Biochemist: What surface of the target does this binder cover?

Structural biologist: A patch of loops, with adjoining strand and helix, on a secreted protein from Paracoccaceae, possibly just one domain of it. The binder is a nanobody. All structures and outcomes here are computed, not measured.

Biochemist: The target sequence is: MWKAPIAAALAALLFSPAHAADWISEDGFVVHQTGPASFEVPWRGRSAVRDFWCAAGSYVRYELNLPGTTRVYRTSAVPRRSGQAMRFSLSPANAQPTGLAVIGSPKGLRAAHAVTFCDR

The starting nanobody is: EVQLVESGGGLVQPGGSLRLSCTASGMGVRLGIRGWYRQAPGNQRELAATIAVGEPIKYADSVKGRFTISRDKNTVYLQMNSLKPEDTAVYYCHLPVVGADGRWVNYWGQGTQVTVSS

Here is the predicted structure of the unmutated complex.
Amino acid sequence: MWKAPIAAALAALLFSPAHAADWISEDGFVVHQTGPASFEVPWRGRSAVRDFWCAAGSYVRYELNLPGTTRVYRTSAVPRRSGQAMRFSLSPANAQPTGLAVIGSPKGLRAAHAVTFCDR
Amino acid sequence: EVQLVESGGGLVQPGGSLRLSCTASGMGVRLGIRGWYRQAPGNQRELAATIAVGEPIKYADSVKGRFTISRDKNTVYLQMNSLKPEDTAVYYCHLPVVGADGRWVNYWGQGTQVTVSS
């Protein structure tokens, strides 16, 4: 006869600093700073690659207050798996393909170009 | 243009505490690395502490356990406890950021004097 004790599993106390979204775009995308020149755009469901670029460009232009000529580089692998965030950097190091159907497969996009993906 | 404004320096007795602040303004300052350097008379400017999102915090061995660096958006702080006469120096805020061209640019504050004496 085995009695299974109900172990009271206290959820592990996740001691994290208060975590607030760094920025929220007008379209409701969140942008989190991840490093001194890097940030990410979490997946929010029904997101195309262009929607991540819209958020990234808007962050650079409107939150960072940088010129539209600033180049923004994707650093997360292509293709993006469902549910994964897209990562970006202002540094060209570890740049990946944009994941967009753009002739010439440019490294990064100007922030102003990325913002055009906010238009339908 | 990027500007750094330090404050919180002053005169304090040995064993006392001070809190330095540095507020950054200008394009791109939300990102970047924050650091505190110090320079005693006759010495080279040396690192005291650095903080960057996604990186381990670093301290000079001479201040480890006594100084705490922290950041709130565009402001970086240095909490200095158990101050010793050897901590007497001008403290400089340091802000390396990536500019619009993808290159790192270093910005420095004007410095704030910390004096620890009886």
């Amino acid at each position: 006869m085995w009695k299974a004790p109900i172990a009271a599993a206290l959820a592990a106390l996740l001691f994290s600093p208060a975590h607030a979204a760094d920025w929220i775009s007008e379209d409701g995308f969140v942008v989190h700073q991840t490093g001194p020149a890097s940030f990410e755009v979490p997946w929010r469901g029904r997101s195309a690659v262009r929607d991540f670029w819209c958020a990234a460009g808007s962050y650079v232009r409107y939150e960072l207050n940088l010129p539209g000529t600033t180049r923004v580089y994707r650093t997360s692998a292509v293709p993006r798996r469902s549910g994964q965030a897209m990562r970006f950097s202002l540094s060209p190091a570890n740049a990946q393909p944009t994941g967009l159907a753009v002739i010439g497969s440019p490294k990064g996009l100007r922030a102003a170009h990325a913002v055009t993906f906010c238009d339908r | 243009e990027v500007q750094l404004v330090e404050s919180g320096g002053g005169l304090v007795q040995p064993g006392g505490s001070l809190r330095l602040s540095c507020t950054a303004s200008g394009m791109g300052v939300r990102l970047g690395i924050r650091g505190w350097y110090r320079q005693a008379p006759g010495n080279q400017r040396e690192l005291a502490a650095t903080i960057a999102v996604g990186e381990p915090i670093k301290y000079a061995d001479s201040v480890k356990g006594r100084f705490t660096i922290s950041r709130d958006k565009n402001t970086v702080y240095l909490q200095m406890n158990s101050l010793k006469p050897e901590d007497t120096a001008v403290y400089y805020c340091h802000l390396p950021v990536v500019g619009a061209d993808g290159r790192w640019v270093n910005y420095w504050g004007q410095g704030t004097q910390v004096t620890v004496s009886s």

Numbering runs sequentially along each chain, with no antibody scheme. Each design builds on the running best, and only improvements carry forward. What would you expect G54T to do to binding?

Structural biologist: Binder Gly54, in CDR2, grazes target Thr34. The mutation is predicted to weaken binding greatly. No reliable binding arrangement emerges; perhaps this loop needs glycine's flexibility.

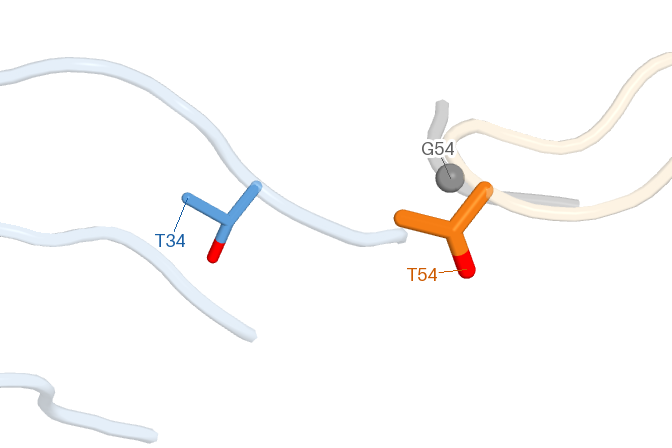
G54T overlaid on the earlier pose near target Thr34, with the old side chain gray, the new orange and target residues blue. Here and below, any dashes link polar atoms that lie close in one sampled model; only those that persist from model to model count as bonds in the text.

Biochemist: Is the G32M design predicted to bind more tightly than the running best?

Structural biologist: Binder Gly32, in CDR1, makes a backbone-to-backbone hydrogen bond with target Pro36. The design is predicted to bind far less tightly. Its placement is uncertain, and a side chain may obstruct that close approach.

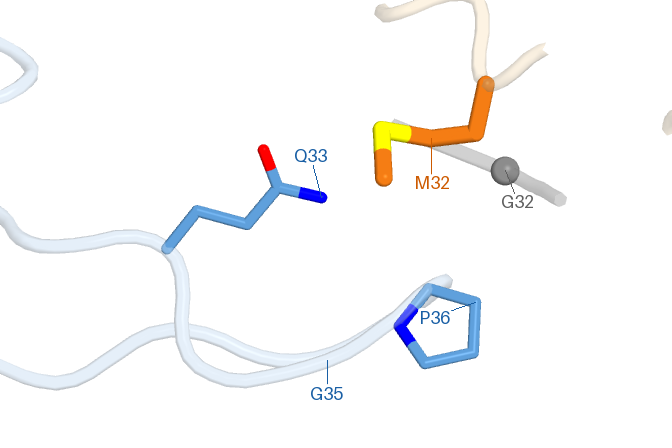
G32M overlaid on the earlier pose, with target Gln33, Gly35 and Pro36.

Biochemist: Does I33S leave predicted binding intact?

Structural biologist: Binder Ile33, in CDR1, rests against target Pro36. Serine severely impairs predicted binding. The complex is poorly defined, plausibly because a small polar group cannot cover proline's nonpolar ring.

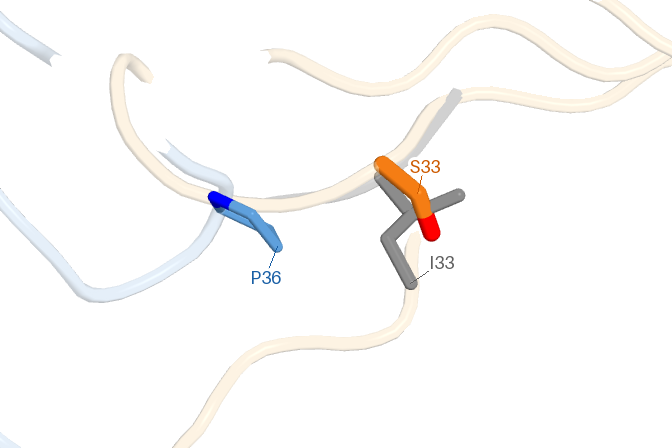
I33S overlaid on the earlier pose, with target Pro36.

Biochemist: What would you expect from V98L?

Structural biologist: Binder Val98, in CDR3, contacts target Ala37 and Leu90. Expect much weaker binding. No dependable contacts emerge; leucine is also hydrophobic, so its length or branching may be the problem.

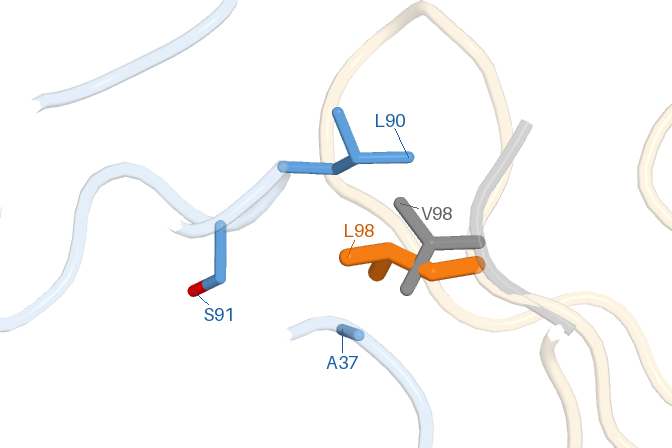
V98L with target Ala37, Leu90 and Ser91.

Biochemist: Briefly, what is the expected effect of G32L, I33L and A100V?

Structural biologist: Binder Gly32 and Ile33 meet target Pro36, while CDR3's Ala100 meets target Pro67. Binding is expected to diminish sharply, with no settled orientation. Losing Gly32 could suffice, as G32M suggests, but the effects are entangled.

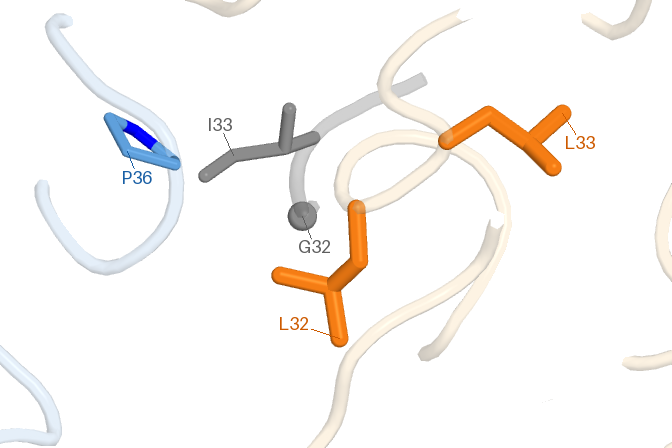
G32L and I33L overlaid on the earlier pose, with target Pro36.

Biochemist: What would you expect R30K, L31I and G102S to do to binding, if anything?

Structural biologist: In CDR1, Arg30 forms a salt bridge with target Glu63 and leans on Leu64, while binder Leu31 contacts target Gln33, Ala37, Leu64 and Leu90. CDR3's Gly102 brushes target Leu90 and Pro92. Together the mutations greatly weaken modelled binding. They look conservative, and without a trustworthy complex I cannot assign blame.

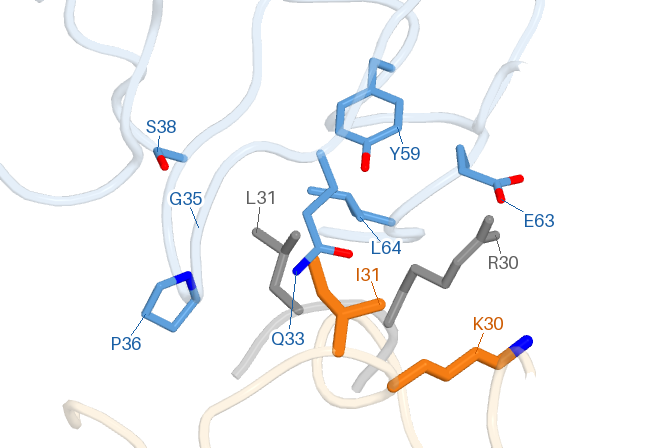
L31I and R30K overlaid on the earlier pose, with target Gln33, Glu63 and Leu64.

Biochemist: Is the design with G28Q, R30W and L31F expected to bind more tightly?

Structural biologist: CDR1's Gly28 shares a backbone hydrogen bond with target Leu64, a helix residue that binder Arg30 and Leu31 also touch. The prediction is far looser binding, with unclear geometry. Adjacent aromatic rings might crowd the loop.

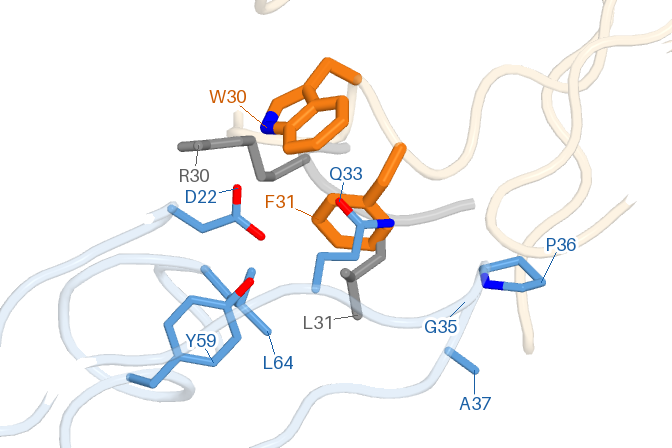
L31F and R30W overlaid on the earlier pose, with target Gln33, Tyr59 and Leu64.

Biochemist: Are G28R, R30I and A100L predicted to leave binding intact?

Structural biologist: Binder Gly28 and Arg30 engage the target helix, and binder Ala100 touches target Pro67. Modelled binding is badly impaired. The nanobody finds no convincing position, so contacts cannot tell us why.

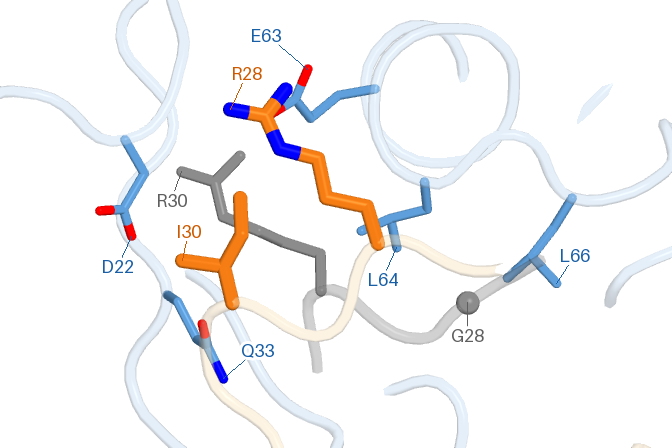
G28R and R30I overlaid on the earlier pose, with target Glu63, Leu64 and Leu66.

Biochemist: What would you expect with G28A, R30H and V53I?

Structural biologist: Binder Gly28 and Arg30 contact that helix, while CDR2's Val53 lies against target Gln33, Thr34 and Gly35. Expect far weaker binding. The arrangement is too uncertain to single out a mutation.

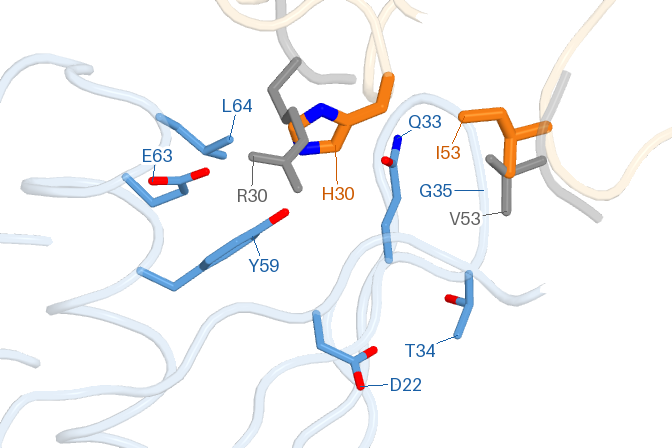
V53I and R30H with target Gln33, Thr34, Glu63 and Leu64.

Biochemist: What is the expected effect of G28Y, L31P and G54N?

Structural biologist: Binder Gly28 bonds to target Leu64, binder Leu31 occupies a largely hydrophobic patch, and binder Gly54 skims target Thr34. Binding is expected to fall steeply, leaving no credible complex. Proline could distort CDR1, and replacing Gly54 is already suspect.

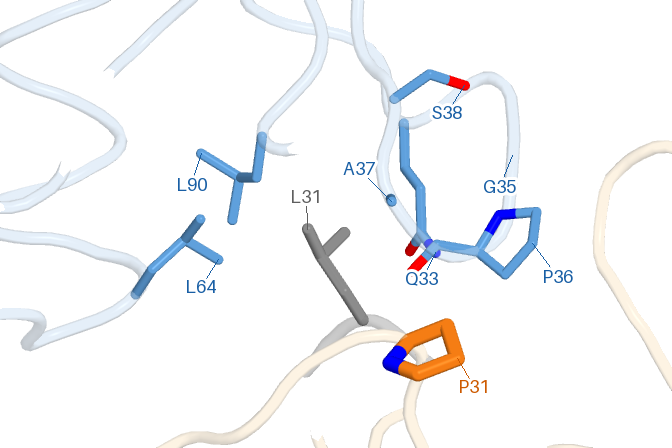
L31P overlaid on the earlier pose, with target Gln33, Ala37, Leu64 and Leu90.

Biochemist: What would M27H, G32L and I33M do?

Structural biologist: CDR1's Met27 lightly touches target Leu64 through Pro67, and binder Gly32 and Ile33 hold target Pro36. The mutations are predicted to weaken binding severely. Placement is unreliable, possibly because the grip on Pro36 is disturbed again. The starting design remains the running best.

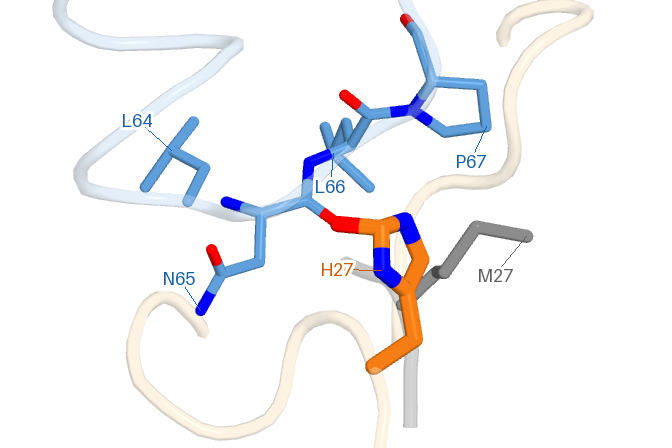
M27H with target Leu64, Asn65, Leu66 and Pro67.

Biochemist: Is the design with P96K, A100G and G102S predicted to bind more tightly?

Structural biologist: In CDR3, Pro96 has no consistent target contact, Ala100 meets target Pro67, and Gly102 grazes target Leu90 and Pro92. Yes, predicted binding is tighter, making this the running best.

Binder Ser102 hydrogen-bonds to target Tyr73, binder Gly100 skims target Thr69 through Arg71, and binder Lys96 still lacks a steady partner. Elsewhere, binder Met27 settles against target Pro67, and binder Glu55 against target Pro36. The new bond and a more flexible loop may both help, though no mutation is isolated.

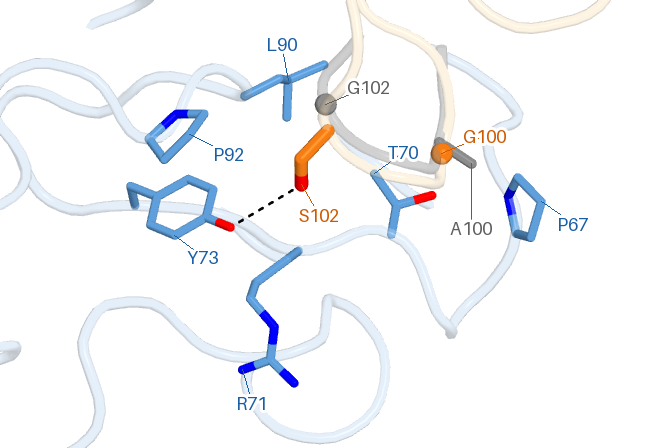
A100G and G102S with target Pro67, Arg71, Tyr73 and Pro92.

Biochemist: Do M27F, G32N and G100S leave predicted binding intact?

Structural biologist: Binder Met27 now contacts target Asn65 and Pro67, binder Gly32 bonds to target Pro36, and binder Gly100 brushes target Thr69 through Arg71. Computed binding suffers heavily, and the orientation becomes doubtful. Replacing Gly32 is again a plausible cause.

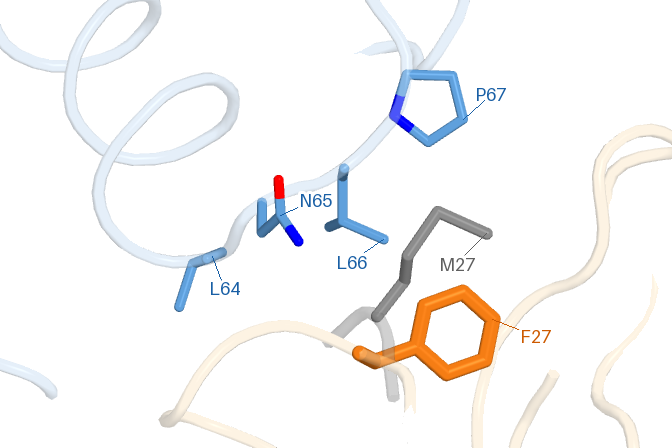
M27F overlaid on the earlier pose, with target Leu64 through Pro67.

Biochemist: What would you expect from E55R?

Structural biologist: Binder Glu55, in CDR2, sits against target Pro36. Expect weaker binding. Arginine keeps that contact, so the contacts do not explain the loss; the reversed charge might.

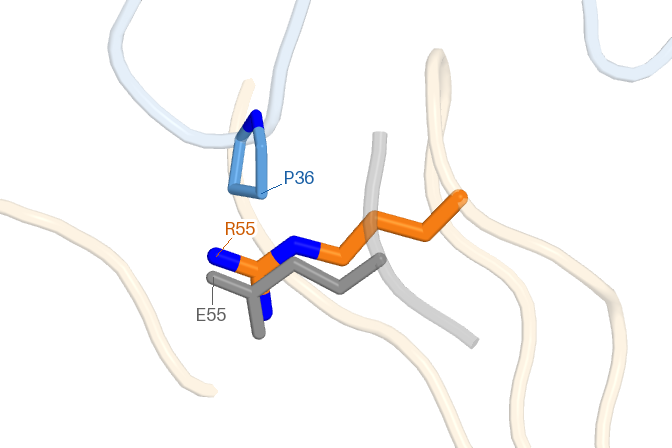
E55R with target Pro36.

Biochemist: In short, what is the expected effect of R30S?

Structural biologist: Binder Arg30 pairs with target Glu63 and touches Leu64. Essentially no effect is expected, so the running best keeps arginine. Serine only grazes target Gln33 and Leu64, suggesting that the salt bridge adds little. Such bridges often barely repay the cost of taking charges away from water.

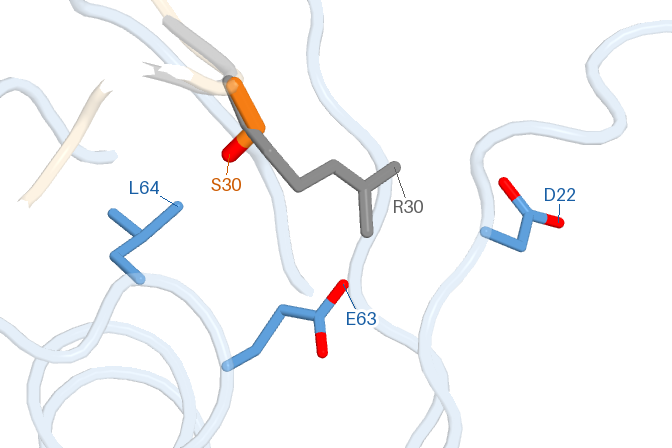
R30S with target Asp22, Glu63 and Leu64.

Biochemist: What would you expect S102P to do to binding?

Structural biologist: Binder Ser102 hydrogen-bonds to target Tyr73. Proline greatly weakens computed binding. It rests against target Pro92 but has no hydroxyl, so the lost bond is a likely reason.

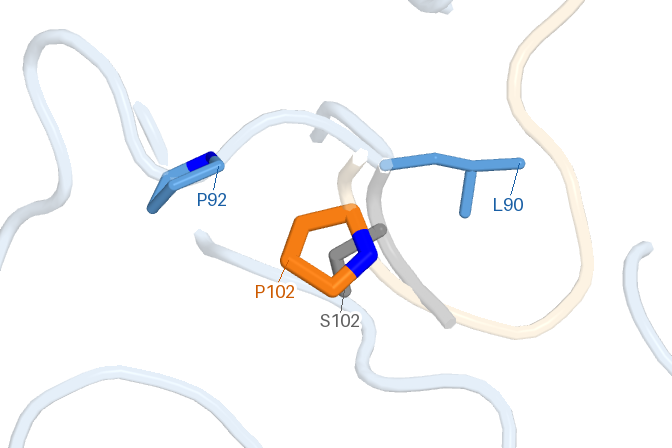
S102P with target Leu90 and Pro92, the old binder overlaid on the new pose.

Biochemist: Is the S102D design expected to bind more tightly?

Structural biologist: This replaces the same partner of target Tyr73. No, it is predicted to bind far less tightly. Aspartate hydrogen-bonds to target Ser91 and contacts Pro92. Both replacements lose the Tyr73 bond, suggesting that a different hydrogen bond nearby is no substitute.

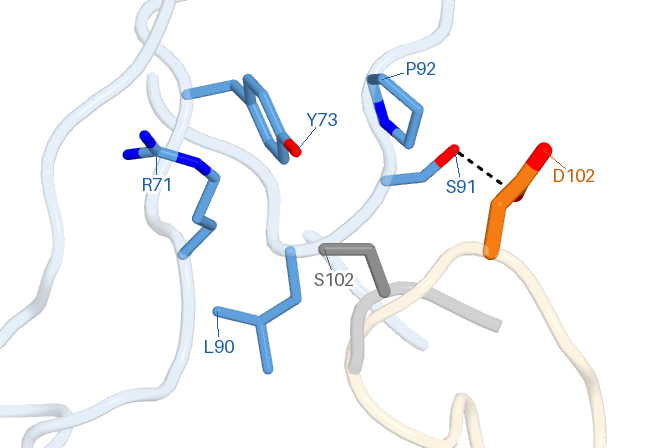
S102D with target Tyr73, Ser91 and Pro92.

Biochemist: Do R30G, L31M and V53I leave modelled binding intact?

Structural biologist: Binder Arg30 engages target Glu63 and Leu64; binder Leu31 meets target Gln33, Ala37, Leu64 and Leu90; binder Val53 touches target Gln33 and Thr34. Yes, and predicted binding improves, so all three carry forward.

Binder Gly30 gives up the salt bridge and just brushes target Gln33. Binder Met31 keeps leucine's partners and adds target Pro36, Ser38, Phe39 and Tyr59, while binder Ile53 contacts target Ala20 and Gln33. Flexible, unbranched methionine may reach aromatic rings that leucine cannot, although the credit belongs to the combination.

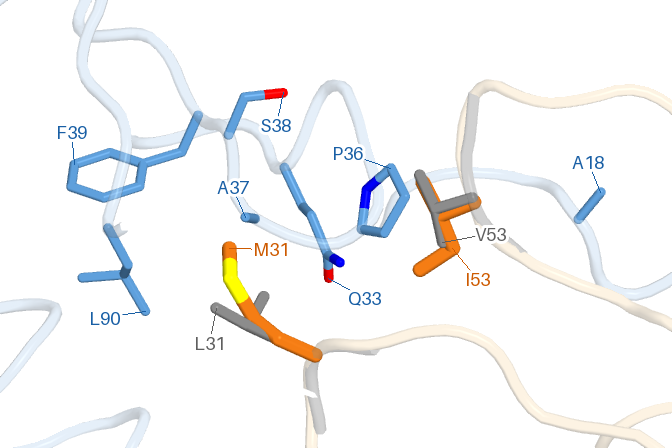
L31M and V53I with target Gln33, Ala37 and Phe39, the old binder overlaid on the new pose.

Biochemist: What would you expect from G28Y?

Structural biologist: Binder Gly28 has its backbone hydrogen bond with target Leu64. Expect stronger binding; this becomes the running best. Tyrosine preserves the bond and lies against target Leu66, plausibly burying more nonpolar surface.

Binder Met27 shifts from target Pro67 to Leu66, binder Gly30 gains a backbone hydrogen bond to target Gln33, and binder Val98 reaches target Ser91. Binder Met31 releases target Pro36 and Leu90. The earlier loss with G28Y may therefore reflect L31P, G54N or the different surrounding sequence.

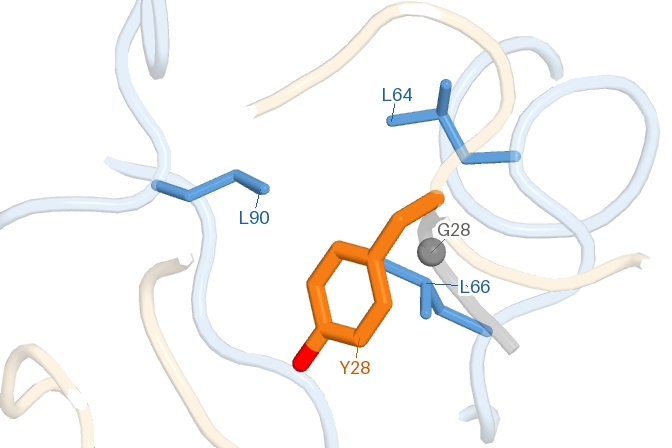
G28Y with target Leu64, Leu66 and Leu90.

Biochemist: Which design is best overall?

Structural biologist: That one, carrying G28Y, R30G, L31M, V53I, P96K, A100G and G102S. It is predicted to bind far better than the start, with a confidently modelled interface.

Its sequence is: EVQLVESGGGLVQPGGSLRLSCTASGMYVGMGIRGWYRQAPGNQRELAATIAIGEPIKYADSVKGRFTISRDKNTVYLQMNSLKPEDTAVYYCHLKVVGGDSRWVNYWGQGTQVTVSS

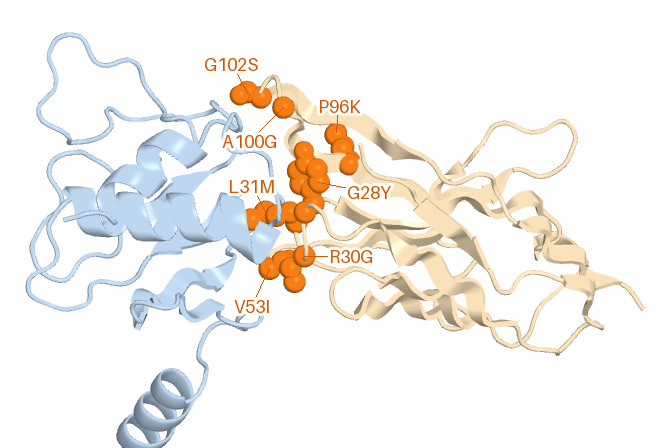
The final complex, target pale blue and binder pale orange, with side chains that differ from the start as orange spheres.

Biochemist: So what does this target want from a binder?

Structural biologist: The predictions favor a close fit around target Pro36, supplied by the binder's Gly32 backbone, hydrophobic Ile33 and Trp104, and Glu55. They favor a small hydroxyl side chain at binder position 102 for target Tyr73, and an aromatic ring at 28, alongside Met27, for target Leu66. Flexible, hydrophobic Met31 in the binder suits target Phe39, Tyr59 and Leu64, at least together with binder Gly30 and Ile53. The salt bridge to target Glu63 appears dispensable.

In the binder, they argue against adding side chains at Gly32 or Gly54, making Ile33 small and polar, lengthening Val98, reversing Glu55's charge, or giving up Ser102's hydrogen bond.